Target, 7,8-dihydroneopterin aldolase: MDIVYIRDLRIDTIIGIYDWEREVRQTVSIDLEMATDIRQAAATDDIQYALNYKAVSKRLISYVENRNALLVETLAEELAALIREEFQVPWLRLRLSKPGAVRGSRDVGLIIERGTKPAQASSE

Starting nanobody, numbered sequentially along the chain: QLQLVESGGGLVQAGGSMRLSCAASRYIDDLVAGWHRQAPGKQRELVAIIYKDQTSYADSVKGRFTISRDNTKNTVYLQMNSLKVEDTAVYYCAAIDMVDKQEYWGQGTQVTVSS

The two are predicted to dock like this:
């Protein structure tokens, strides 16, 4: 199983349930790992067979900037569903976090996995 | 533990100006800080907030009030210009920790605007 990934994609959004949180934008960070098969793109050297991580990044930015979710859990579920459906990603792992949210920590957040990992063709 | 102490309130004539200060007992640069007010017989309402370089204001005070902070002094300010009788209230400094959602409140300072 090959992975295409995006790490530390930082986006400003409104997130949280308190009245104060609805008035300010907070930075969230996304790590995303997407199952794919790179072999056809590599064999043909043709971008049409490659998972378009630039398009994925742009879609994540646009959605997150405008969603203004109450819960990080809701945002994470919606992002996972959106990427799997629109980019035909069979499995992904998504980390959604707030950098520096706790003094002394790098970040605080959640990790979800959604979908089914494709069977590994080279297991033989 | 975070303690907040307001100062600068008092009596002012309509059209006048006043600056409130809120001294914090520790770093507040990673907190949402703000001012609320409560007029007699009314609910407490948000006046202004500051978070990093972001500010937001209640519609009733936009263009007249300015919130700021000095992180080296752990102090938040509210500059109030063009004061109206309707601005008469007890003004409370508040801060919220975005991680644990703990709210911290000062004791309040009275602002009275006379006509």
């Amino acid at each position: 199983m090959d992975i295409v990934y995006i790490r530390d994609l930082r986006i400003d959004t409104i997130i949280g349930i308190y009245d104060w949180e609805r008035e300010v934008r907070q930075t969230v960070s996304i790590d995303l790992e997407m199952a794919t098969d790179i072999r056809q793109a590599a064999a043909t050297d043709d971008i049409q067979y490659a998972l378009n991580y630039k398009a994925v990044s742009k879609r994540l930015i646009s959605y997150v900037e405008n969603r203004n979710a109450l819960l990080v859990e809701t945002l994470a579920e919606e992002l996972a569903a959106l990427i799997r459906e629109e980019f035909q990603v069979p499995w992904l792992r998504l980390r959604l976090s707030k950098p520096g949210a706790v003094r002394g920590s790098r970040d605080v957040g959640l990790i979800i996995e959604r979908g089914t990992k494709p069977a590994q063709a080279s297991s033989e | 533990q975070l303690q907040l102490v307001e100062s600068g309130g008092g009596l002012v004539q309509a059209g006048g100006s006043m600056r409130l200060s809120c001294a914090a007992s520790r770093y507040i640069d990673d907190l949402v800080a703000g001012w609320h007010r409560q007029a007699p017989g009314k609910q407490r309402e948000l006046v202004a907030i500051i978070y990093k370089d972001q500010t937001s204001y209640a519609d009733s005070v936009k263009g007249r009030f300015t919130i700021s902070r000095d992180n080296t002094k752990n102090t938040v300010y509210l500059q109030m210009n063009s004061l109206k009788v309707e601005d008469t209230a007890v003004y409370y400094c508040a801060a919220i920790d975005m991680v644990d959602k703990q709210e911290y409140w000062g004791q309040g300072t009275q602002v009275t605007v006379s006509s």

All structures and outcomes here are computational predictions about the binding interface, not measurements.

## Candidate 1: Val99

The model estimated that Val99→Tyr, in the binder's CDR3, left binding essentially unchanged. Valine lay against target Ala101 and Val102, while tyrosine kept Ala101 and exchanged Val102 for Val108, apparently an even trade. The starting design remained the baseline.

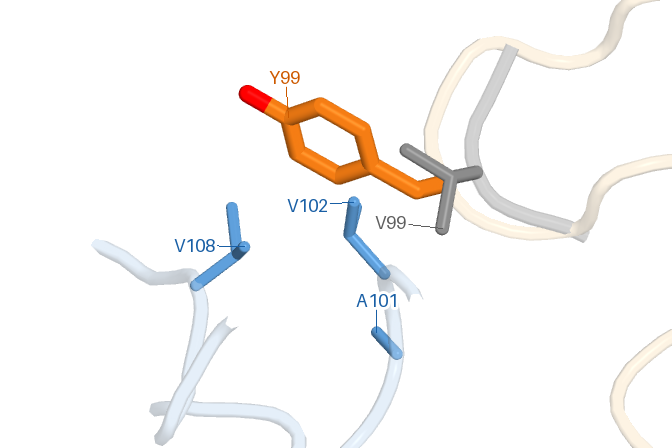
Val99→Tyr, with the old side chain in gray, the new one in orange, and target Ala101, Val102 and Val108 in blue. Dashes in these pictures mark polar contacts in a single prediction; some don't hold up in repeat predictions, and the text doesn't count them.

## Candidate 2: Tyr51

Tyr51→Glu, in CDR2, lowered predicted affinity and was dropped. The tyrosine had rested on target Val24, and a carboxylate is probably a poor partner for that nonpolar side chain. The variant could not be placed reliably, so its own contacts were unknown.

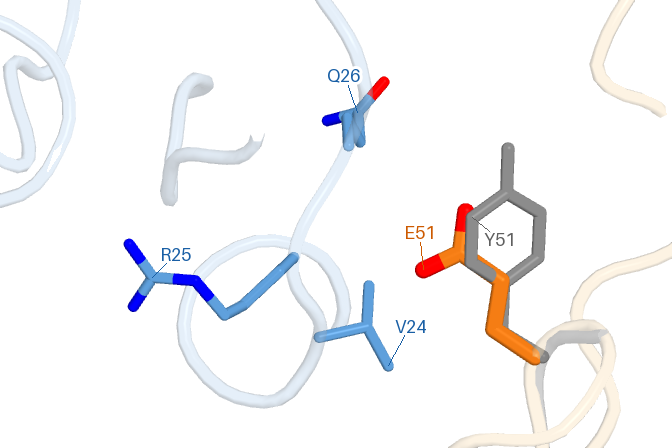
Tyr51→Glu laid onto the baseline pose, beside target Val24, Arg25 and Gln26.

## Candidate 3: Val99

With Val99→Asn, the binder was expected to bind about as tightly. Asparagine gave up target Val102 but stayed against Ala101 and hydrogen-bonded to its backbone, while binder Asp29 gained a salt bridge to target Arg103. These polar contacts brought no net benefit, and the baseline stood.

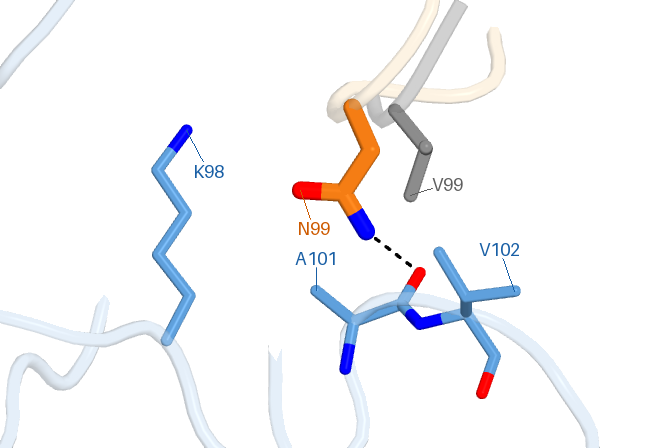
Val99→Asn with target Lys98, Ala101 and Val102.

## Candidate 4: Ala95

Ala95→Ser, in CDR3, was computed to be neutral and was not kept. Alanine only grazed target Trp20, and serine found no lasting partner, so there was probably little to gain or lose.

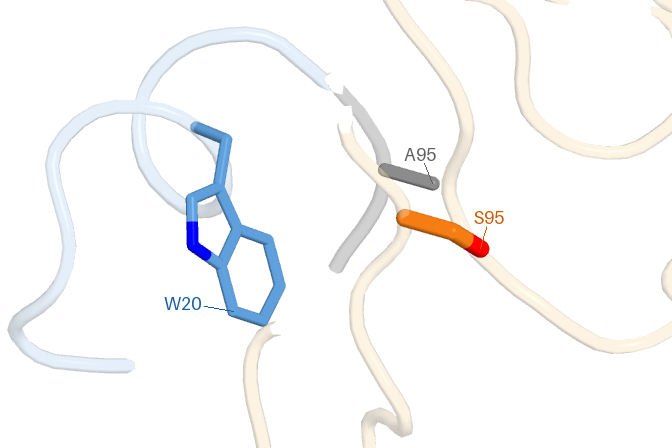
Ala95→Ser with target Trp20.

## Candidate 5: Lys101

The model estimated that Lys101→Arg, in CDR3, greatly boosted binding, and it became the baseline. Lysine had leaned on target Tyr18 and paired with Glu21, but sat near the target's positively charged Lys98. Arginine instead formed a salt bridge with target Glu73 and a backbone hydrogen bond to Tyr18. Its longer reach and broad guanidinium group plausibly offered better charge pairing with less repulsion.

Elsewhere, binder Asp29 paired with target Arg103, binder Val32 met target Glu21, and binder Leu46 met target Trp20. Binder Ser56 lost its hydrogen bond to target Glu23.

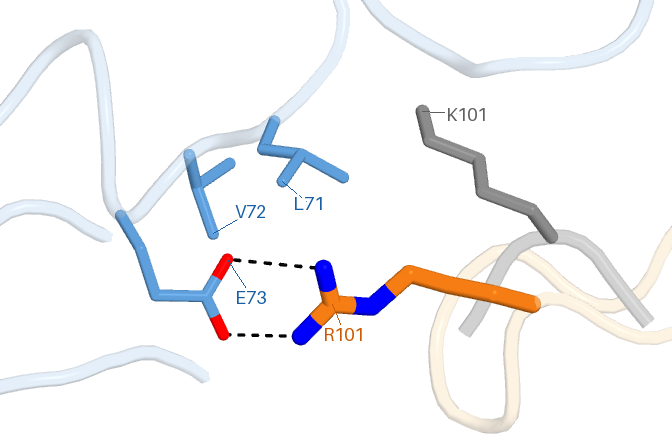
Lys101→Arg, with the earlier binder laid onto the new pose, beside target Leu71, Val72 and Glu73.

## Candidate 6: Met98

Met98→Trp, in CDR3, raised predicted affinity and was carried forward. Methionine had touched target Gln26. Tryptophan lay among target Ile15, Val72, Lys98 and Ala101 and hydrogen-bonded to the Val108 backbone.

Binder Asp30, Val32 and Tyr51 picked up target Gly100, Gln26 and Arg25, respectively, while binder Val99 let go of target Ala101 and Val102. The gain may have come from this wider resettling as much as from the indole's fit on a largely nonpolar patch.

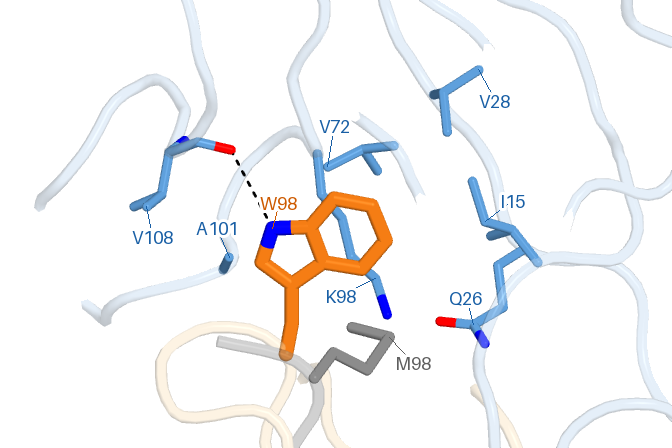
Met98→Trp with target Ile15, Gln26, Val72, Lys98, Ala101 and Val108.

## Candidate 7: Asp30, Val32 and Tyr51

With Asp30→Thr/Val32→Ile/Tyr51→Leu, the binder was expected to bind more tightly, and all three mutations entered the baseline. In CDR1, Asp30 had touched target Gly100, whereas threonine lay against target Ala101 and Arg103 and hydrogen-bonded to the Ala101 backbone. Binder Ile32 kept valine's target partners, Trp20, Glu21, Val24 and Gln26. Binder Leu51 retained target Val24 and Gln26 but shed Arg25 and Lys98. The new hydrogen bond may have helped, but no single mutation could be credited.

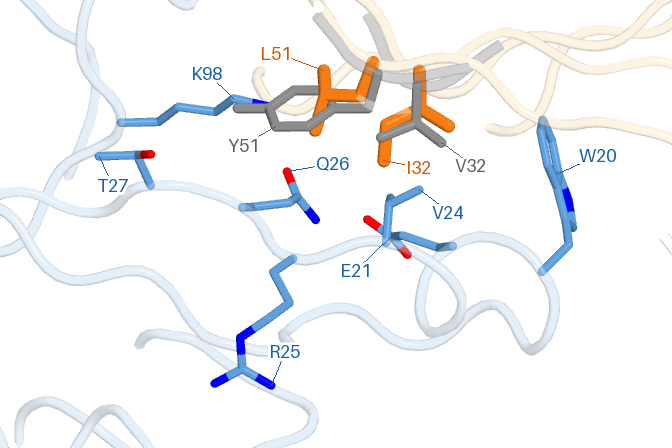
Val32→Ile/Tyr51→Leu with target Trp20, Glu21, Val24, Arg25, Gln26 and Lys98.

## Candidate 8: Trp98

Trp98→Glu was computed to be unfavorable, so tryptophan stayed. Glutamate formed a salt bridge with target Lys98 but gave up Ile15, Val72, Ala101 and the bond to Val108. It also came close to target Glu21, and repulsion between the two acids may have outweighed the new ion pair.

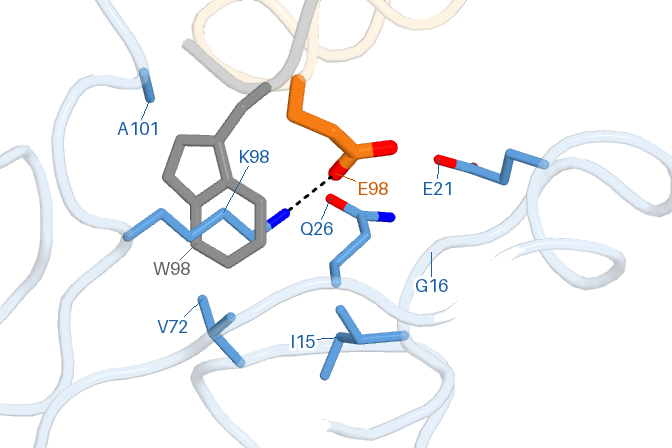
Trp98→Glu with target Ile15, Glu21, Val72, Lys98 and Ala101.

## Candidate 9: Asp29, Thr30 and Ile49

The model estimated that Asp29→Gln/Thr30→Val/Ile49→Arg sharply diminished binding, and the baseline stood. No dependable binding orientation emerged. The mutations removed the charge that paired with target Arg103, took the hydroxyl from the residue bonded to target Ala101, and put a charge where isoleucine had covered target Trp20 and Val24. Any of these could have contributed.

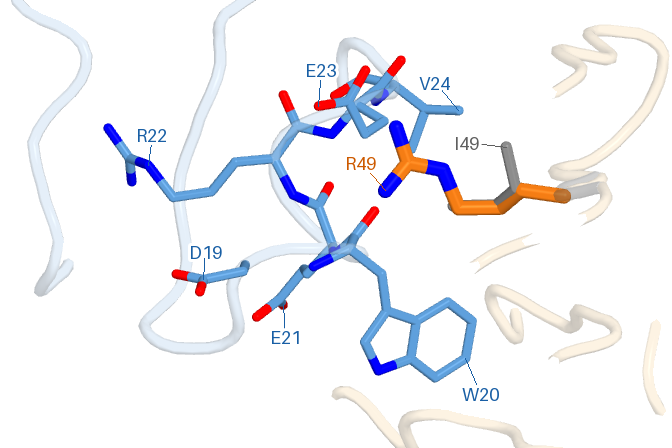
Ile49→Arg laid onto the baseline pose, beside target Trp20, Glu23 and Val24.

## Candidate 10: Ile96

Ile96→Arg, in CDR3, greatly lowered predicted affinity and was discarded. Arginine kept isoleucine's contacts with target Tyr18, Trp20 and Glu21, even adding a salt bridge to Glu21. However, the hydrogen bonds from binder Trp98 to target Val108 and from binder Arg101 to target Tyr18 disappeared, suggesting that the larger side chain displaced the loop.

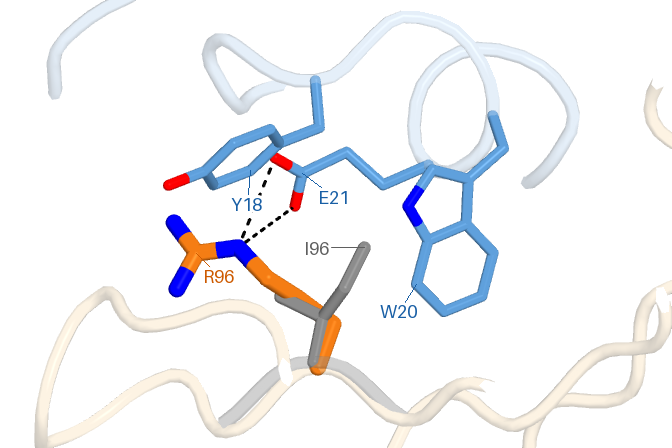
Ile96→Arg with target Tyr18, Trp20 and Glu21.

## Candidate 11: Ile96

With Ile96→Phe, the binder was expected to bind far less tightly, so isoleucine stayed. Phenylalanine also met target Tyr18, Trp20 and Glu21, and cost the same CDR3 hydrogen bonds as arginine. The same result from a charged and an aromatic residue pointed to size or shape as the likely problem.

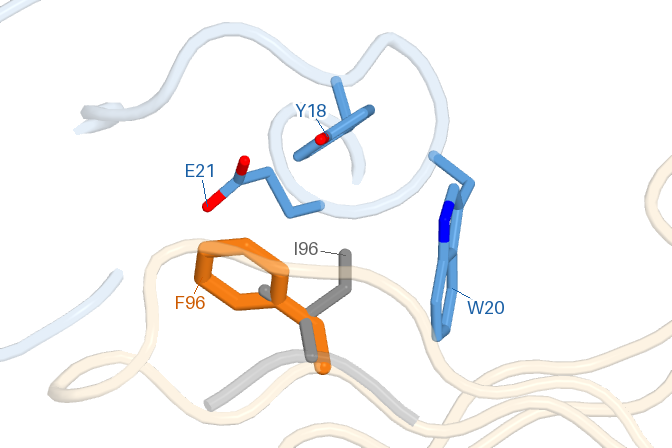
Ile96→Phe with target Tyr18, Trp20 and Glu21.

## Candidate 12: Leu51

Leu51→Trp was unfavorable in the prediction and was not kept. The indole retained target Val24 and Gln26 and reached Lys98. Meanwhile, binder Thr30 lost its hydrogen bond to target Ala101, and binder Ile32 and Leu46 parted from target Val24 and Glu23, respectively. Making room for so large a ring may have loosened the surrounding fit.

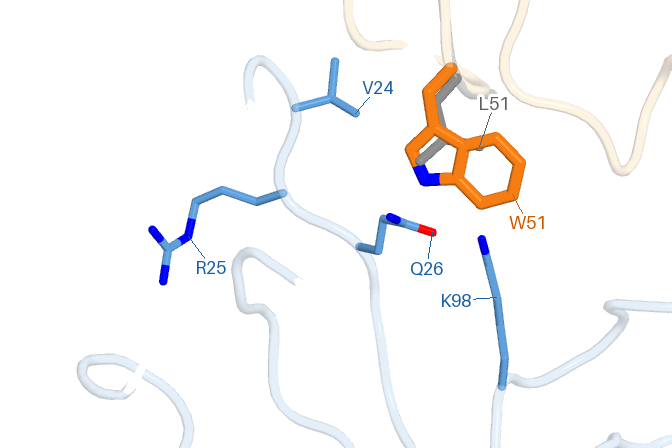
Leu51→Trp with target Val24, Arg25, Gln26 and Lys98.

## Candidate 13: Ile49, Leu51 and Ala95

The model estimated that Ile49→Thr/Leu51→Thr/Ala95→Gly diminished binding, leaving the baseline in place. Binder Thr49 still met target Trp20 and Val24, but binder Thr51 lost target Gln26 and only brushed Val24. Glycine, like alanine, hardly reached target Trp20. The CDR1 hydrogen bonds to target Ala101 and Arg103 also went. Reduced nonpolar packing was one possible cause, though the mutations' effects could not be separated.

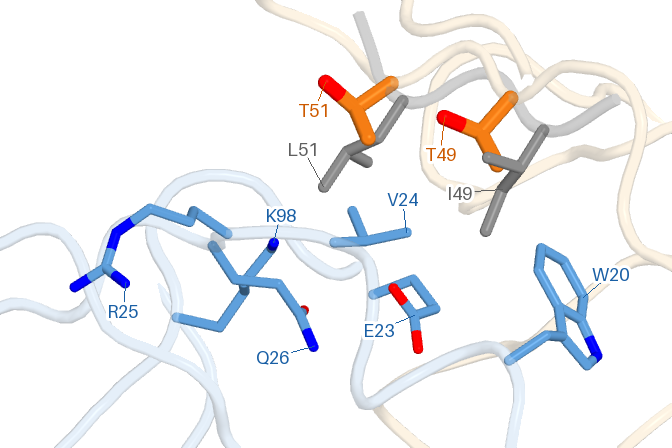
Ile49→Thr/Leu51→Thr with target Trp20, Glu23, Val24 and Gln26.

## Candidate 14: Ala33

Ala33→Val, in CDR1, kept predicted affinity about the same and was not adopted. Both side chains made only glancing contact with target Trp20, so the added methyl groups apparently contributed little to the interface.

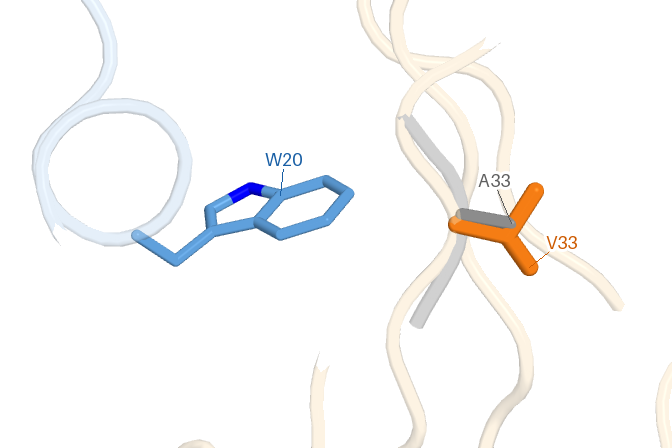
Ala33→Val with target Trp20.

## Candidate 15: Ala94

With Ala94→Met, in CDR3, the binder was expected to bind much less tightly, and alanine was retained. Both residues sat against target Trp20, but with methionine, binder Ile32 lost target Glu21 and Val24, and binder Leu51 also lost Val24. The longer side chain probably wedged the surfaces apart.

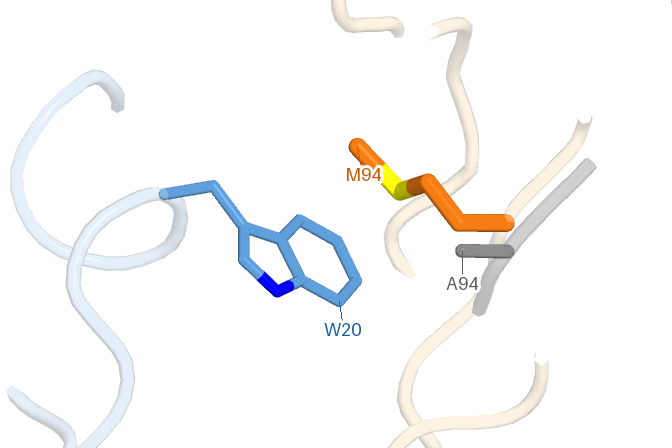
Ala94→Met with target Trp20.

## Candidate 16: Trp98

Trp98→Ser had no clear computed effect, and the baseline kept tryptophan. Serine replaced the indole's broad packing and its bond to target Val108 with a backbone hydrogen bond to target Lys98. Binder Ile49 and Val99 gained target Glu23 and Val102, respectively, while binder Tyr27 lost its bond to target Arg103. These contacts did not readily explain the tie, but a large ring appeared dispensable here.

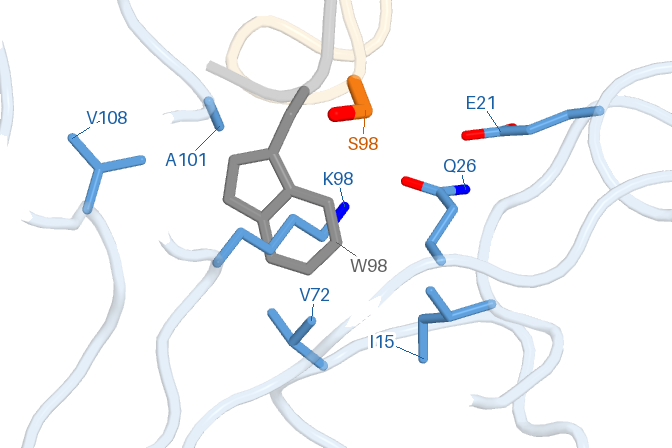
Trp98→Ser with target Ile15, Val72, Lys98, Ala101 and Val108.

## Candidate 17: Ala33, Ala94 and Gln102

The model estimated that Ala33→Trp/Ala94→Leu/Gln102→Met severely diminished binding, and the set was dropped. The variant's position on the target was uncertain. In the baseline, binder Ala33 and Gln102 only skimmed target Trp20 and Tyr18, respectively, while binder Ala94 sat against Trp20. Crowding of that ring would fit the Ala94→Met result, though this candidate could not establish it.

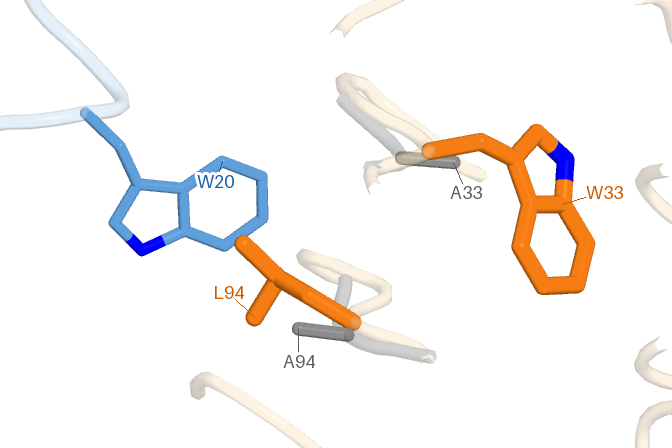
Ala33→Trp/Ala94→Leu laid onto the baseline pose, beside target Trp20.

## Candidate 18: Ile32, Ile49 and Lys52

Ile32→Gln/Ile49→Phe/Lys52→Leu greatly lowered predicted affinity and was not kept. Glutamine held target Trp20 but lost Glu21, Val24 and Gln26. Phenylalanine retained target Trp20 and Val24, and leucine just reached target Pro99, where lysine had lacked a stable partner. Binder Leu51 and Gln54 also came off target Val24, so the mutations together seemed to disrupt packing around that residue.

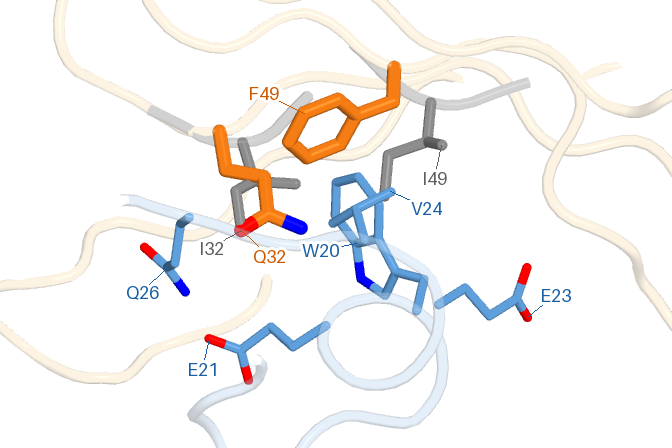
Ile32→Gln/Ile49→Phe with target Trp20, Glu21, Val24 and Gln26.

## The final design

Candidate 7 was the best overall. It carried Asp30→Thr/Val32→Ile/Tyr51→Leu/Met98→Trp/Lys101→Arg and was predicted to bind far better than the starting design, with a confidently modelled interface.

Final sequence: QLQLVESGGGLVQAGGSMRLSCAASRYIDTLIAGWHRQAPGKQRELVAIILKDQTSYADSVKGRFTISRDNTKNTVYLQMNSLKVEDTAVYYCAAIDWVDRQEYWGQGTQVTVSS

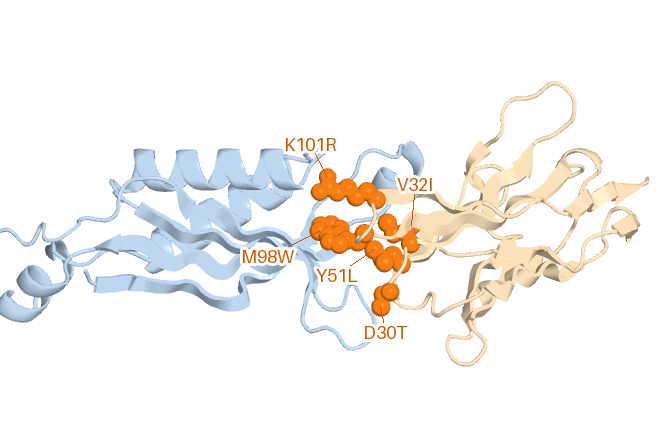
The final complex, with the target in pale blue, the binder in pale orange and the side chains that differ from the start as orange spheres.

## What this target wants from a binder

The predictions favored a close, nonpolar fit around target Trp20 and Val24, with a small alanine at binder position 94, isoleucines at 32, 49 and 96, and leucine at 51. Framework His36 and Leu46 supported this core. At binder position 101 they favored arginine, paired with target Glu73, which gave the largest single gain. Binder Tyr27, Asp29 and Thr30 supplied polar contacts to the target loop bearing Ala101 and Arg103, although none was tested alone.

Binder position 98 accepted tryptophan or serine, and positions 33, 95 and 99 tolerated the single mutations tried. The predictions argued against extra bulk at binder positions 94 and 96, tryptophan at 51, and glutamate at 51 or 98. Even a new salt bridge did not pay when it came with a nearby like charge or the loss of neighboring hydrogen bonds.